The target is the copper chaperone PCu(A)C from Zooshikella ganghwensis, possibly a single domain of it, and the binder is an antibody Fv.

Target sequence: MSDVYVRAMPPTAQNTAGYMQIHNHSKQPVSLIKAESPIAKNVELHLSKMSEGVMKMIQQKEIMVPAEGSTHLKPGGLHIMFLGLNEPSKAGSKTTLKLTFSNGEQLTVDASIMKTPNPRGDMKHVQK

Starting design: VH: EVKLVESGPELKKPGETVKISCKASGFTEPIGNVNWVKQAPGKGLKWMGWIIANMNKITYADDFKGRFAFSLETSASTAYLQINNLKNEDTATYFCARGPDDFDYSAYWGQGTTLTVSS VL: DIVMTQAPATLSVTPGDRVSLSCRASQSDSLFLYWYQQKSHESPRLLLKYISELVSGIPSRFSGSGSGSDFTLTINSVEPEDVGMYYCQNIGDTEVTFGGGTKLEIK

Here is the predicted structure of the unmutated complex.
């Protein structure tokens, strides 16, 4: 697991997204099948997909990670969806994710809450 | 689809009380947050505060601490703004608003409730 | 408290003009910045979220830019239907602040 983060959102937001790189060092494919977090009522696996000029979000039963490979959860693609936030997703904070895989493994990882880059590439999250 | 419908226009005298409703109609979860925004005639938008139900939080902007009360009836998907001891300066349009939300939701605004307070 | 200052107060323009509306925040951190259009006798309409992300259904002639404490709404080619008030909004941790607005009108 690397680059695990959650998108910071204003206090009025009910949902947010999480991103990560999942590495599979085994000789068998594995799938992420479940995610849980203390900051949201529900956590789901989603794919953002451009279809006919419209961005759509499609729930996934699983996210497959190839044998001896990796899968990247990133803005505009596969992601962890946090639904029904019970506390603010505030930049500079942290949360945890409990991940369950198809091989029965469970993994708890720390996620930093941060602003994501502007998709058009010119926005920076800087401190003075 | 979420739609916010506010109660109709109010004509009041100083010292009276008004309660403005804001009903969310849609098919997703009950409304979880509402902002209230005041716009006096010919003036700009002024945030009055918010109620965020999931976090059990009500915040009033400084100018709206005291005579103003927000409430939320989640079972009816309706938010309320109550203004006690009305003054002439309370004459304004009052908007309820939800969002903005990053993903599937835009910002949603009620149509506004015009309140006139005159002797 | 964050103060949002908009300039100019009024813009009088000809259709087809490229115009820029300024919004300046009194602080540069922890900003979630939005732009709204309010036409006469209507509710505000969200144009841009997170400084520059165009909302679905908003014409592409609208764009946003800026960083730190200085933000700009640009209308690349003004149309007569763009007449109205334009507000910037910051949503912070404990408060929401609107700018004073810029009135866009056609000569």
């Amino acid at each position: 697991m690397s680059d695990v983060y959650v998108r910071a959102m204003p206090p009025t937001a009910q949902n947010t997204a999480g991103y990560m790189q999942i590495h599979n060092h085994s000789k068998q494919p594995v799938s992420l099948i479940k995610a849980e977090s203390p900051i949201a009522k529900n956590v789901e696996l989603h794919l953002s997909k451009m279809s006919e000029g419209v961005m759509k979000m499609i729930q996934q039963k699983e996210i497959m990670v190839p044998a001896e490979g990796s899968t990247h959860l990133k803005p505009g693609g596969l992601h962890i969806m946090f639904l029904g936030l019970n506390e603010p997703s505030k930049a500079g904070s942290k949360t945890t994710l409990k991940l369950t895989f198809s091989n029965g493994e469970q993994l708890t990882v720390d996620a930093s809450i941060m602003k994501t880059p502007n998709p058009r590439g010119d926005m920076k999250h800087v401190q003075k | 689809e979420v739609k916010l419908v506010e109660s109709g226009p109010e004509l009041k005298k100083p010292g009276e009380t008004v309660k403005i409703s804001c009903k969310a109609s849609g098919f997703t979860e009950p409304i979880g947050n509402v902002n209230w925004v005041k716009q006096a005639p010919g003036k700009g938008l002024k945030w009055m505060g918010w109620i965020i139900a999931n976090m059990n939080k009500i915040t009033y902007a400084d100018d709206f601490k005291g005579r103003f009360a927000f409430s939320l009836e989640t079972s009816a998907s309706t938010a309320y703004l109550q203004i006690n001891n009305l003054k002439n300066e309370d004459t304004a349009t009052y908007f309820c608003a939800r969002g903005p939300d990053d993903f599937d939701y835009s910002a949603y605004w009620g149509q506004g409730t015009t309140l006139t307070v005159s002797s | 408290d964050i103060v949002m200052t908009q300039a100019p107060a009024t813009l009088s323009v000809t259709p087809g003009d490229r115009v820029s509306l300024s919004c300046r925040a009194s602080q540069s951190d922890s900003l979630f910045l939005y732009w709204y259009q309010q036409k006469s006798h209507e509710s505000p309409r969200l144009l841009l979220k997170y400084i520059s992300e165009l909302v679905s259904g908003i014409p592409s002639r609208f764009s946003g830019s800026g960083s730190g404490s200085d933000f700009t709404l640009t209308i690349n080619s003004v149309e007569p239907e763009d007449v109205g008030m334009y507000y910037c909004q910051n949503i912070g941790d404990t408060e929401v602040t609107f700018g004073g607005g810029t009135k866009l009108e056609i000569k």

The prefixes H: and L: mark the binder's heavy and light chains, each numbered sequentially; unprefixed residues belong to the target. The starting Fv sits around the target loop that follows R7. H:W50 and H:I52 meet P11, L:F32 lies along A8 to P10, and H:D102 and L:E53 form salt bridges with R7.

All structures and outcomes here are computed predictions, with no affinity measured. Each variant is compared with the best design so far, called the reference.

## Variant 1

What does H:T28K/H:G32L/L:L31E do to the starting design? The modelled interface improves, and this becomes the reference. In CDR-H1, H:L32 rests against Q14 and hydrogen-bonds to it through the backbone, where glycine only grazed it. H:K28 makes no lasting contact, and L:E31 loses leucine's backbone bond to K115. The Q14 contact may explain the gain, but the pose also shifts and no mutation is isolated.

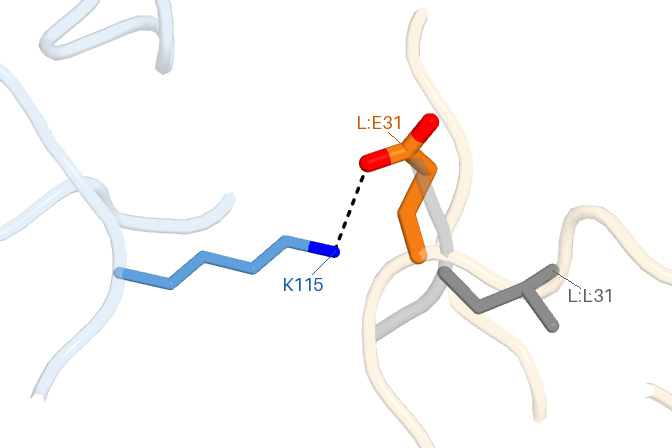
L:L31E beside K115, with the old side chain gray, the new one orange and target residues blue. The close-ups each come from a single predicted structure, whose polar contacts are dashed; some don't hold up in repeat predictions, and the text doesn't count them.

## Variant 2

How does H:E29N/L:F32I/L:Y50W fare? It is predicted to be damaging. H:N29 loses glutamate's hydrogen bond to Q14, and L:I32 keeps only P10 of the stretch that phenylalanine covered. L:W50 spreads over A8 to P10 and K115 but leaves R7, so its larger ring apparently fails to compensate.

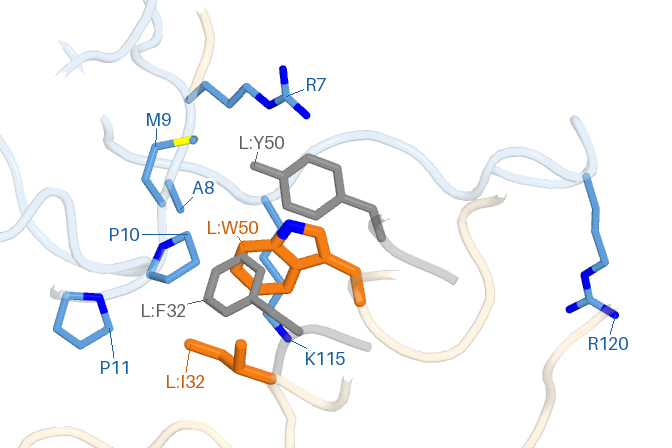
L:Y50W and L:F32I with R7 to P11, K115 and R120.

## Variant 3

Does H:M55F in CDR-H2 make a difference? The mutation is predicted to be tolerated, and the reference stays. The ring covers N86 to P88 as methionine did, though without L85, suggesting that either hydrophobic side chain can serve here.

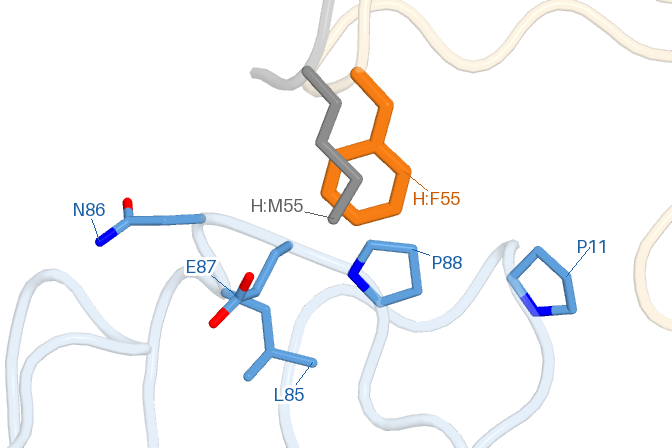
H:M55F with P11 and L85 to P88.

## Variant 4

What follows from H:E29Y/H:D102E/H:F103L? The modelled interface improves, giving a new reference. H:Y29 trades the Q14 bond for one to E44 and leans on L83. In CDR-H3, the longer H:E102 keeps the R7 salt bridge and reaches Y19 and M81, replacing aspartate's hydrogen bonds to T16 and A17 with one to Y19. H:L103 retains only N15 from phenylalanine's broad patch. The added reach at the first two positions plausibly outweighs that loss.

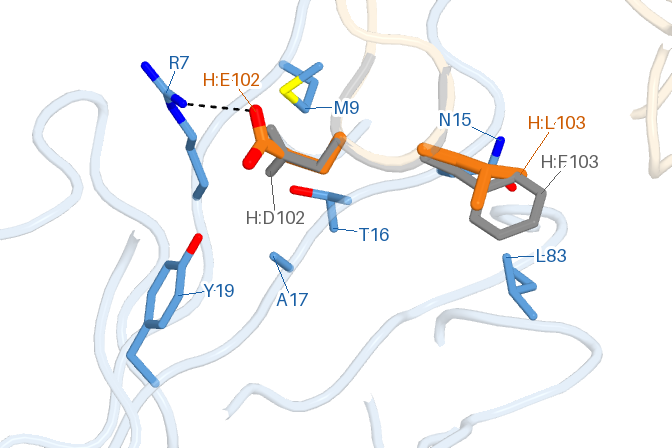
H:D102E and H:F103L with R7, M9, N15 to A17, Y19 and L83.

## Variant 5

What happens with H:Y105P? The modelled interface holds level, and tyrosine is kept. Proline gives up a hydrogen bond to S48 and contact with M55 and M57. These interactions may contribute little, although the contacts alone do not explain why.

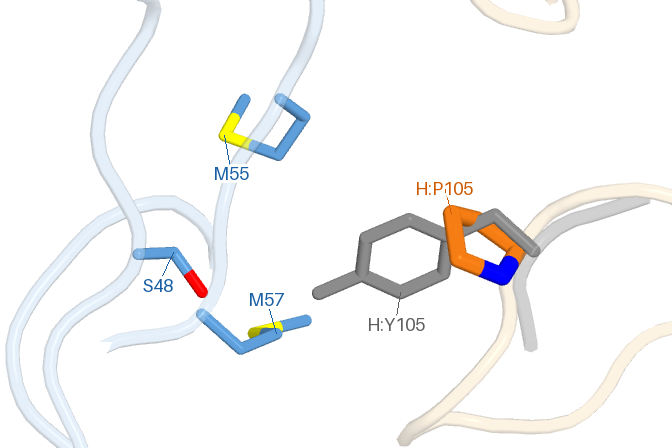
H:Y105P with S48, M55 and M57.

## Variant 6

How does the target respond to H:E102W? The modelled interface deteriorates. Tryptophan touches a broad surface, including Y19, M57 and M81, but loses the R7 salt bridge and the Y19 hydrogen bond. The bond from H:Y29 to E44 also disappears. Charge pairing seems to matter more here than bulk.

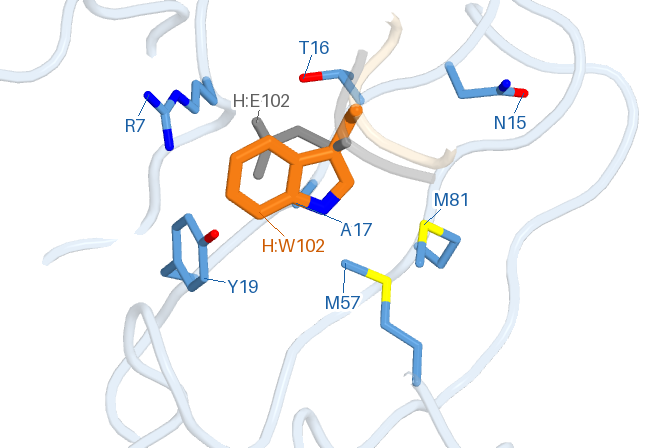
H:E102W with R7, N15 to A17, Y19, M57 and M81.

## Variant 7

Where does H:I52H/H:M55L/H:Y105F lead? The combination is predicted to be damaging. The more polar H:H52 only brushes P11 and T12, where isoleucine fitted closely. H:L55 preserves methionine's contacts, while H:F105 loses tyrosine's. Since proline lost those too without penalty, H:I52H is the likeliest cause.

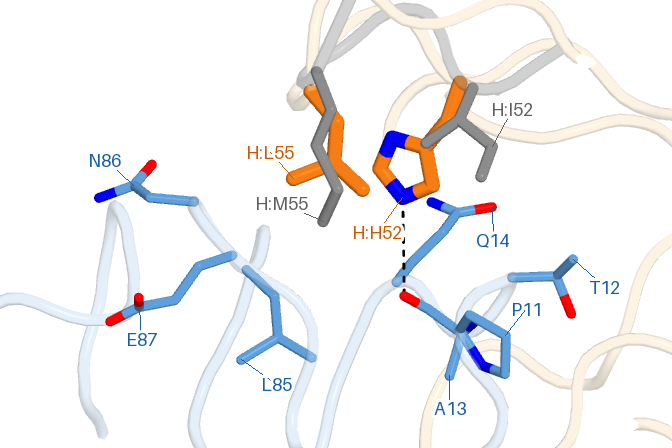
H:M55L and H:I52H with P11 to Q14 and L85 to E87.

## Variant 8

What is the effect of H:D101S? The modelled interface deteriorates. Aspartate hydrogen-bonds to the backbones of Q14 and N15 and to the N15 side chain, whereas serine merely skims M9 and N15. A carboxylate can accept several hydrogen bonds at once, a role that a short hydroxyl probably cannot fill.

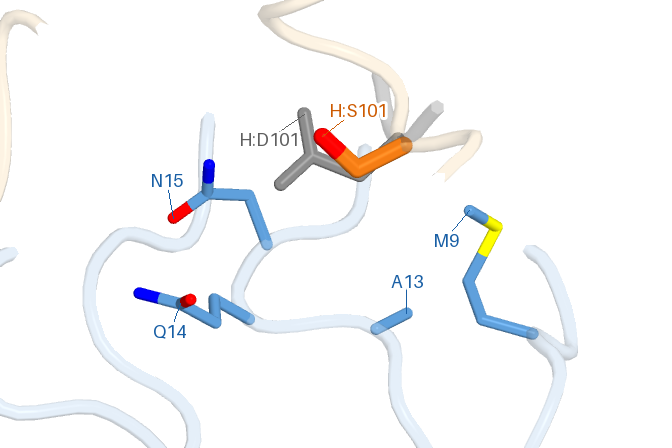
H:D101S with M9 and A13 to N15.

## Variant 9

And H:G99F, near the start of CDR-H3? It is predicted to be advantageous and joins the reference. Glycine had no lasting contact, while the ring settles against T12. H:R98 also gains a hydrogen bond to Q14 and H:E102 a backbone bond with N15, although H:N33 loses its bond to Q14. The ring may fill spare room and steady the loop.

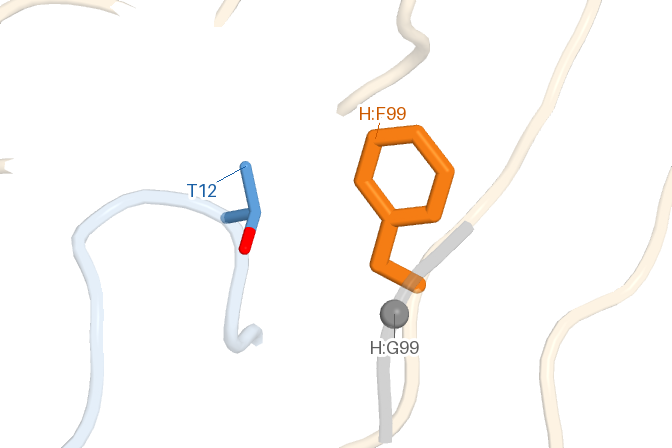
H:G99F beside T12.

## Variant 10

What comes of H:V34M/H:M55F/H:N56G? The modelled interface improves, and all three are carried forward. H:F55 adds P11 to the L85 to P88 stretch that methionine covered. The other two positions have no lasting target contact before or after. H:M55F alone was neutral earlier, so its neighbours or the intervening mutations may help position the ring.

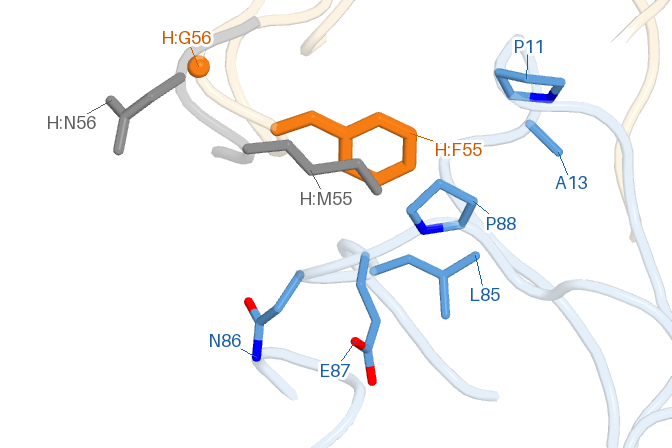
H:M55F and H:N56G with P11, A13 and L85 to P88.

## Variant 11

How does H:Y29K turn out? It is predicted to be severely damaging. Lysine could in principle pair with E44, yet it hardly reaches either E44 or L83, and H:F99 loses T12. Tyrosine's rigid ring and hydroxyl appear to serve this mixed polar and hydrophobic site much better than a flexible positive charge.

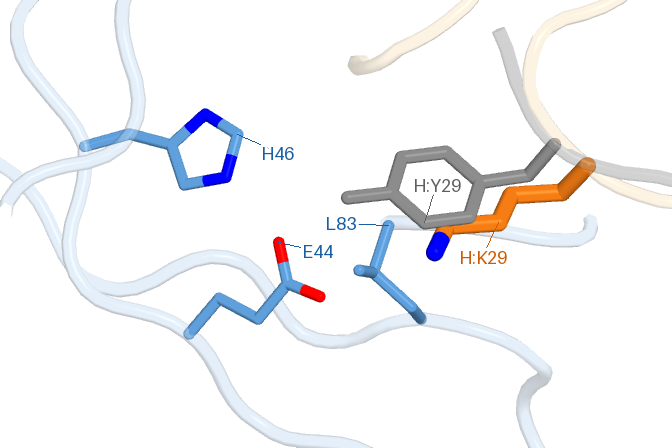
H:Y29K with E44, H46 and L83.

## Variant 12

What about H:Y29T/H:N33W/H:D101N? The modelled interface deteriorates sharply. H:T29 loses E44 and L83, and H:N101 abandons A13 to N15 for P10 and T12. H:W33 keeps a bond to the T12 backbone and touches Q14, but the pose shifts and H:P30 and H:L32 release Q14. Variants 8 and 11 suggest that losing the aspartate and tyrosine both contribute.

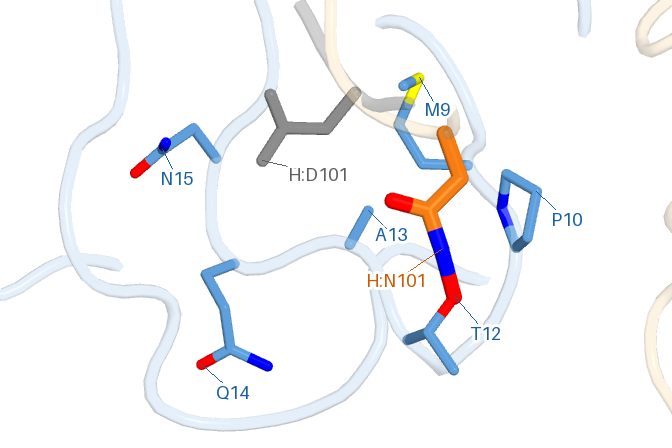
H:D101N with M9, P10 and T12 to N15.

## Variant 13

How does H:P100T/L:S56D/L:G92L compare? The prediction is heavy damage. L:D56 loses serine's hydrogen bond to the G53 backbone, and H:Y29 loses E44. The other two positions remain marginal contacts. Replacing a proline and a glycine could alter loop shapes, but the contacts do not settle the cause.

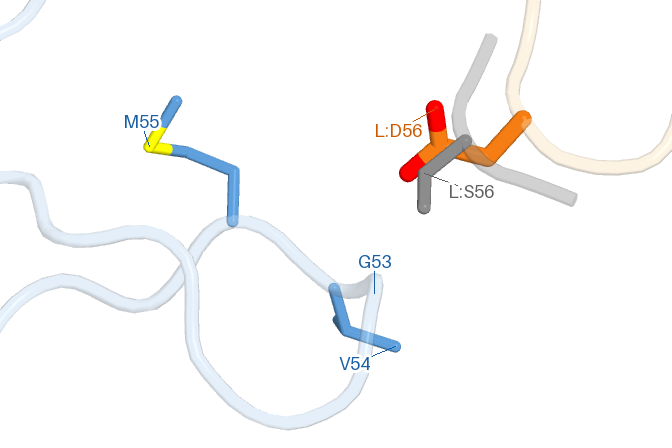
L:S56D with G53, V54 and M55.

## Variant 14

What does L:S56H in CDR-L2 bring? It is predicted to be tolerated, leaving the reference unchanged. Histidine keeps the bond to the G53 backbone, which suggests that side-chain size matters little here while that bond survives.

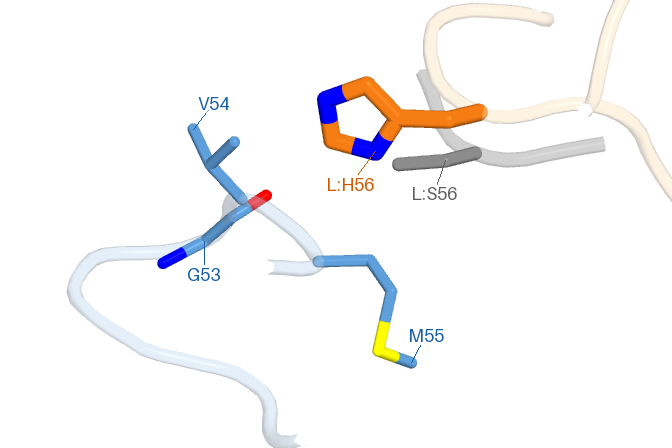
L:S56H with G53, V54 and M55.

## Variant 15

What results from H:F55M/H:F99L/H:E102D? The modelled interface deteriorates greatly, and the pose shifts. H:M55 loses P11, H:L99 loses T12, and H:D102 forfeits the R7 salt bridge and the bonds with N15 and Y19. Aspartate did pair with R7 in earlier designs, so this loss probably depends on its new surroundings.

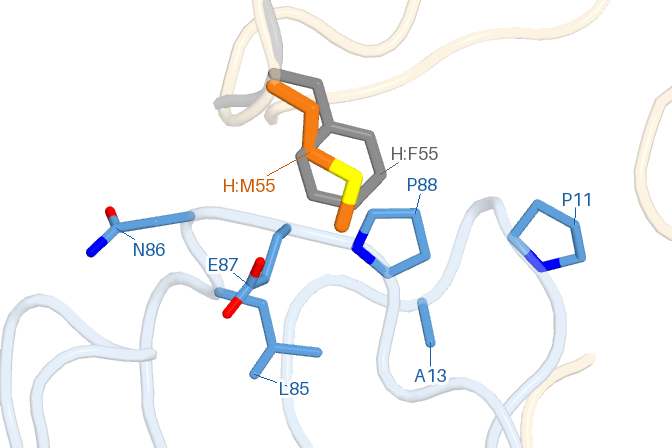
H:F55M with P11, A13 and L85 to P88.

## Variant 16

How is the interface affected by H:F99G/H:Y105P/L:S30I? The set is predicted to be damaging. H:G99 gives up T12, H:P105 again loses S48, M55 and M57, and L:I30 drops a faint contact with K115. Given variants 5 and 9, removing the phenylalanine is the most plausible cause.

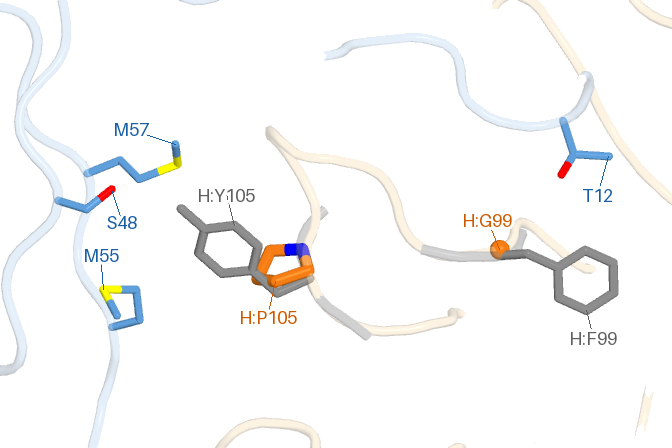
H:Y105P and H:F99G with T12, S48, M55 and M57.

## Variant 17

What does H:L32V/H:N35R/L:Y50R produce? The modelled interface deteriorates drastically, and the complex can no longer be placed reliably. Previously H:L32 held Q14, H:N35 lay near T12, and L:Y50 met R7 and M9. The arginines might crowd the loop or repel R7, but without a dependable structure this is conjecture.

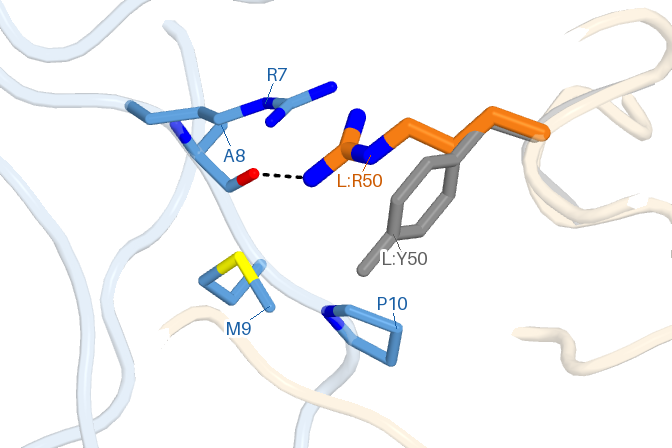
L:Y50R with R7 to P10.

## What the target wants

The best design overall is variant 10, which also carries the mutations of variants 1, 4 and 9. Its modelled interface is confidently predicted and far better than the starting one.

Final design: VH: EVKLVESGPELKKPGETVKISCKASGFKYPILNMNWVKQAPGKGLKWMGWIIANFGKITYADDFKGRFAFSLETSASTAYLQINNLKNEDTATYFCARFPDELDYSAYWGQGTTLTVSS VL: DIVMTQAPATLSVTPGDRVSLSCRASQSDSEFLYWYQQKSHESPRLLLKYISELVSGIPSRFSGSGSGSDFTLTINSVEPEDVGMYYCQNIGDTEVTFGGGTKLEIK

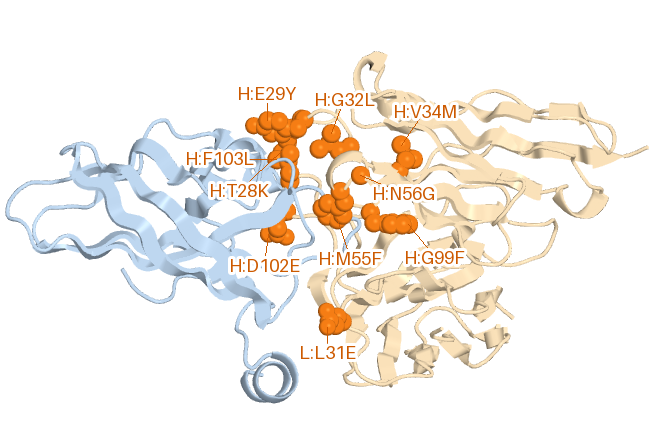
The whole final complex, with the target pale blue, the binder pale orange and side chains that differ from the start as orange spheres.

The predictions favor a binder that encloses R7 to N15 with both acidic and hydrophobic side chains. Single mutations give the clearest support to four positions: aspartate at H:101 to hydrogen-bond with Q14 and N15, glutamate at H:102 for R7 and Y19, phenylalanine at H:99 against T12, and tyrosine at H:29 spanning E44 and L83.

With less direct evidence, they favor hydrophobic cover of P10 and P11 by L:F32, H:W50, H:I52 and H:F55, with H:L32 against Q14. H:105 accepts proline and L:56 accepts histidine, neither with a predicted gain.

The predictions argue against removing either CDR-H3 carboxylate, putting lysine at H:29, or taking away the ring at H:99. More tentatively, they discourage a polar residue at H:52 and added positive charge near R7.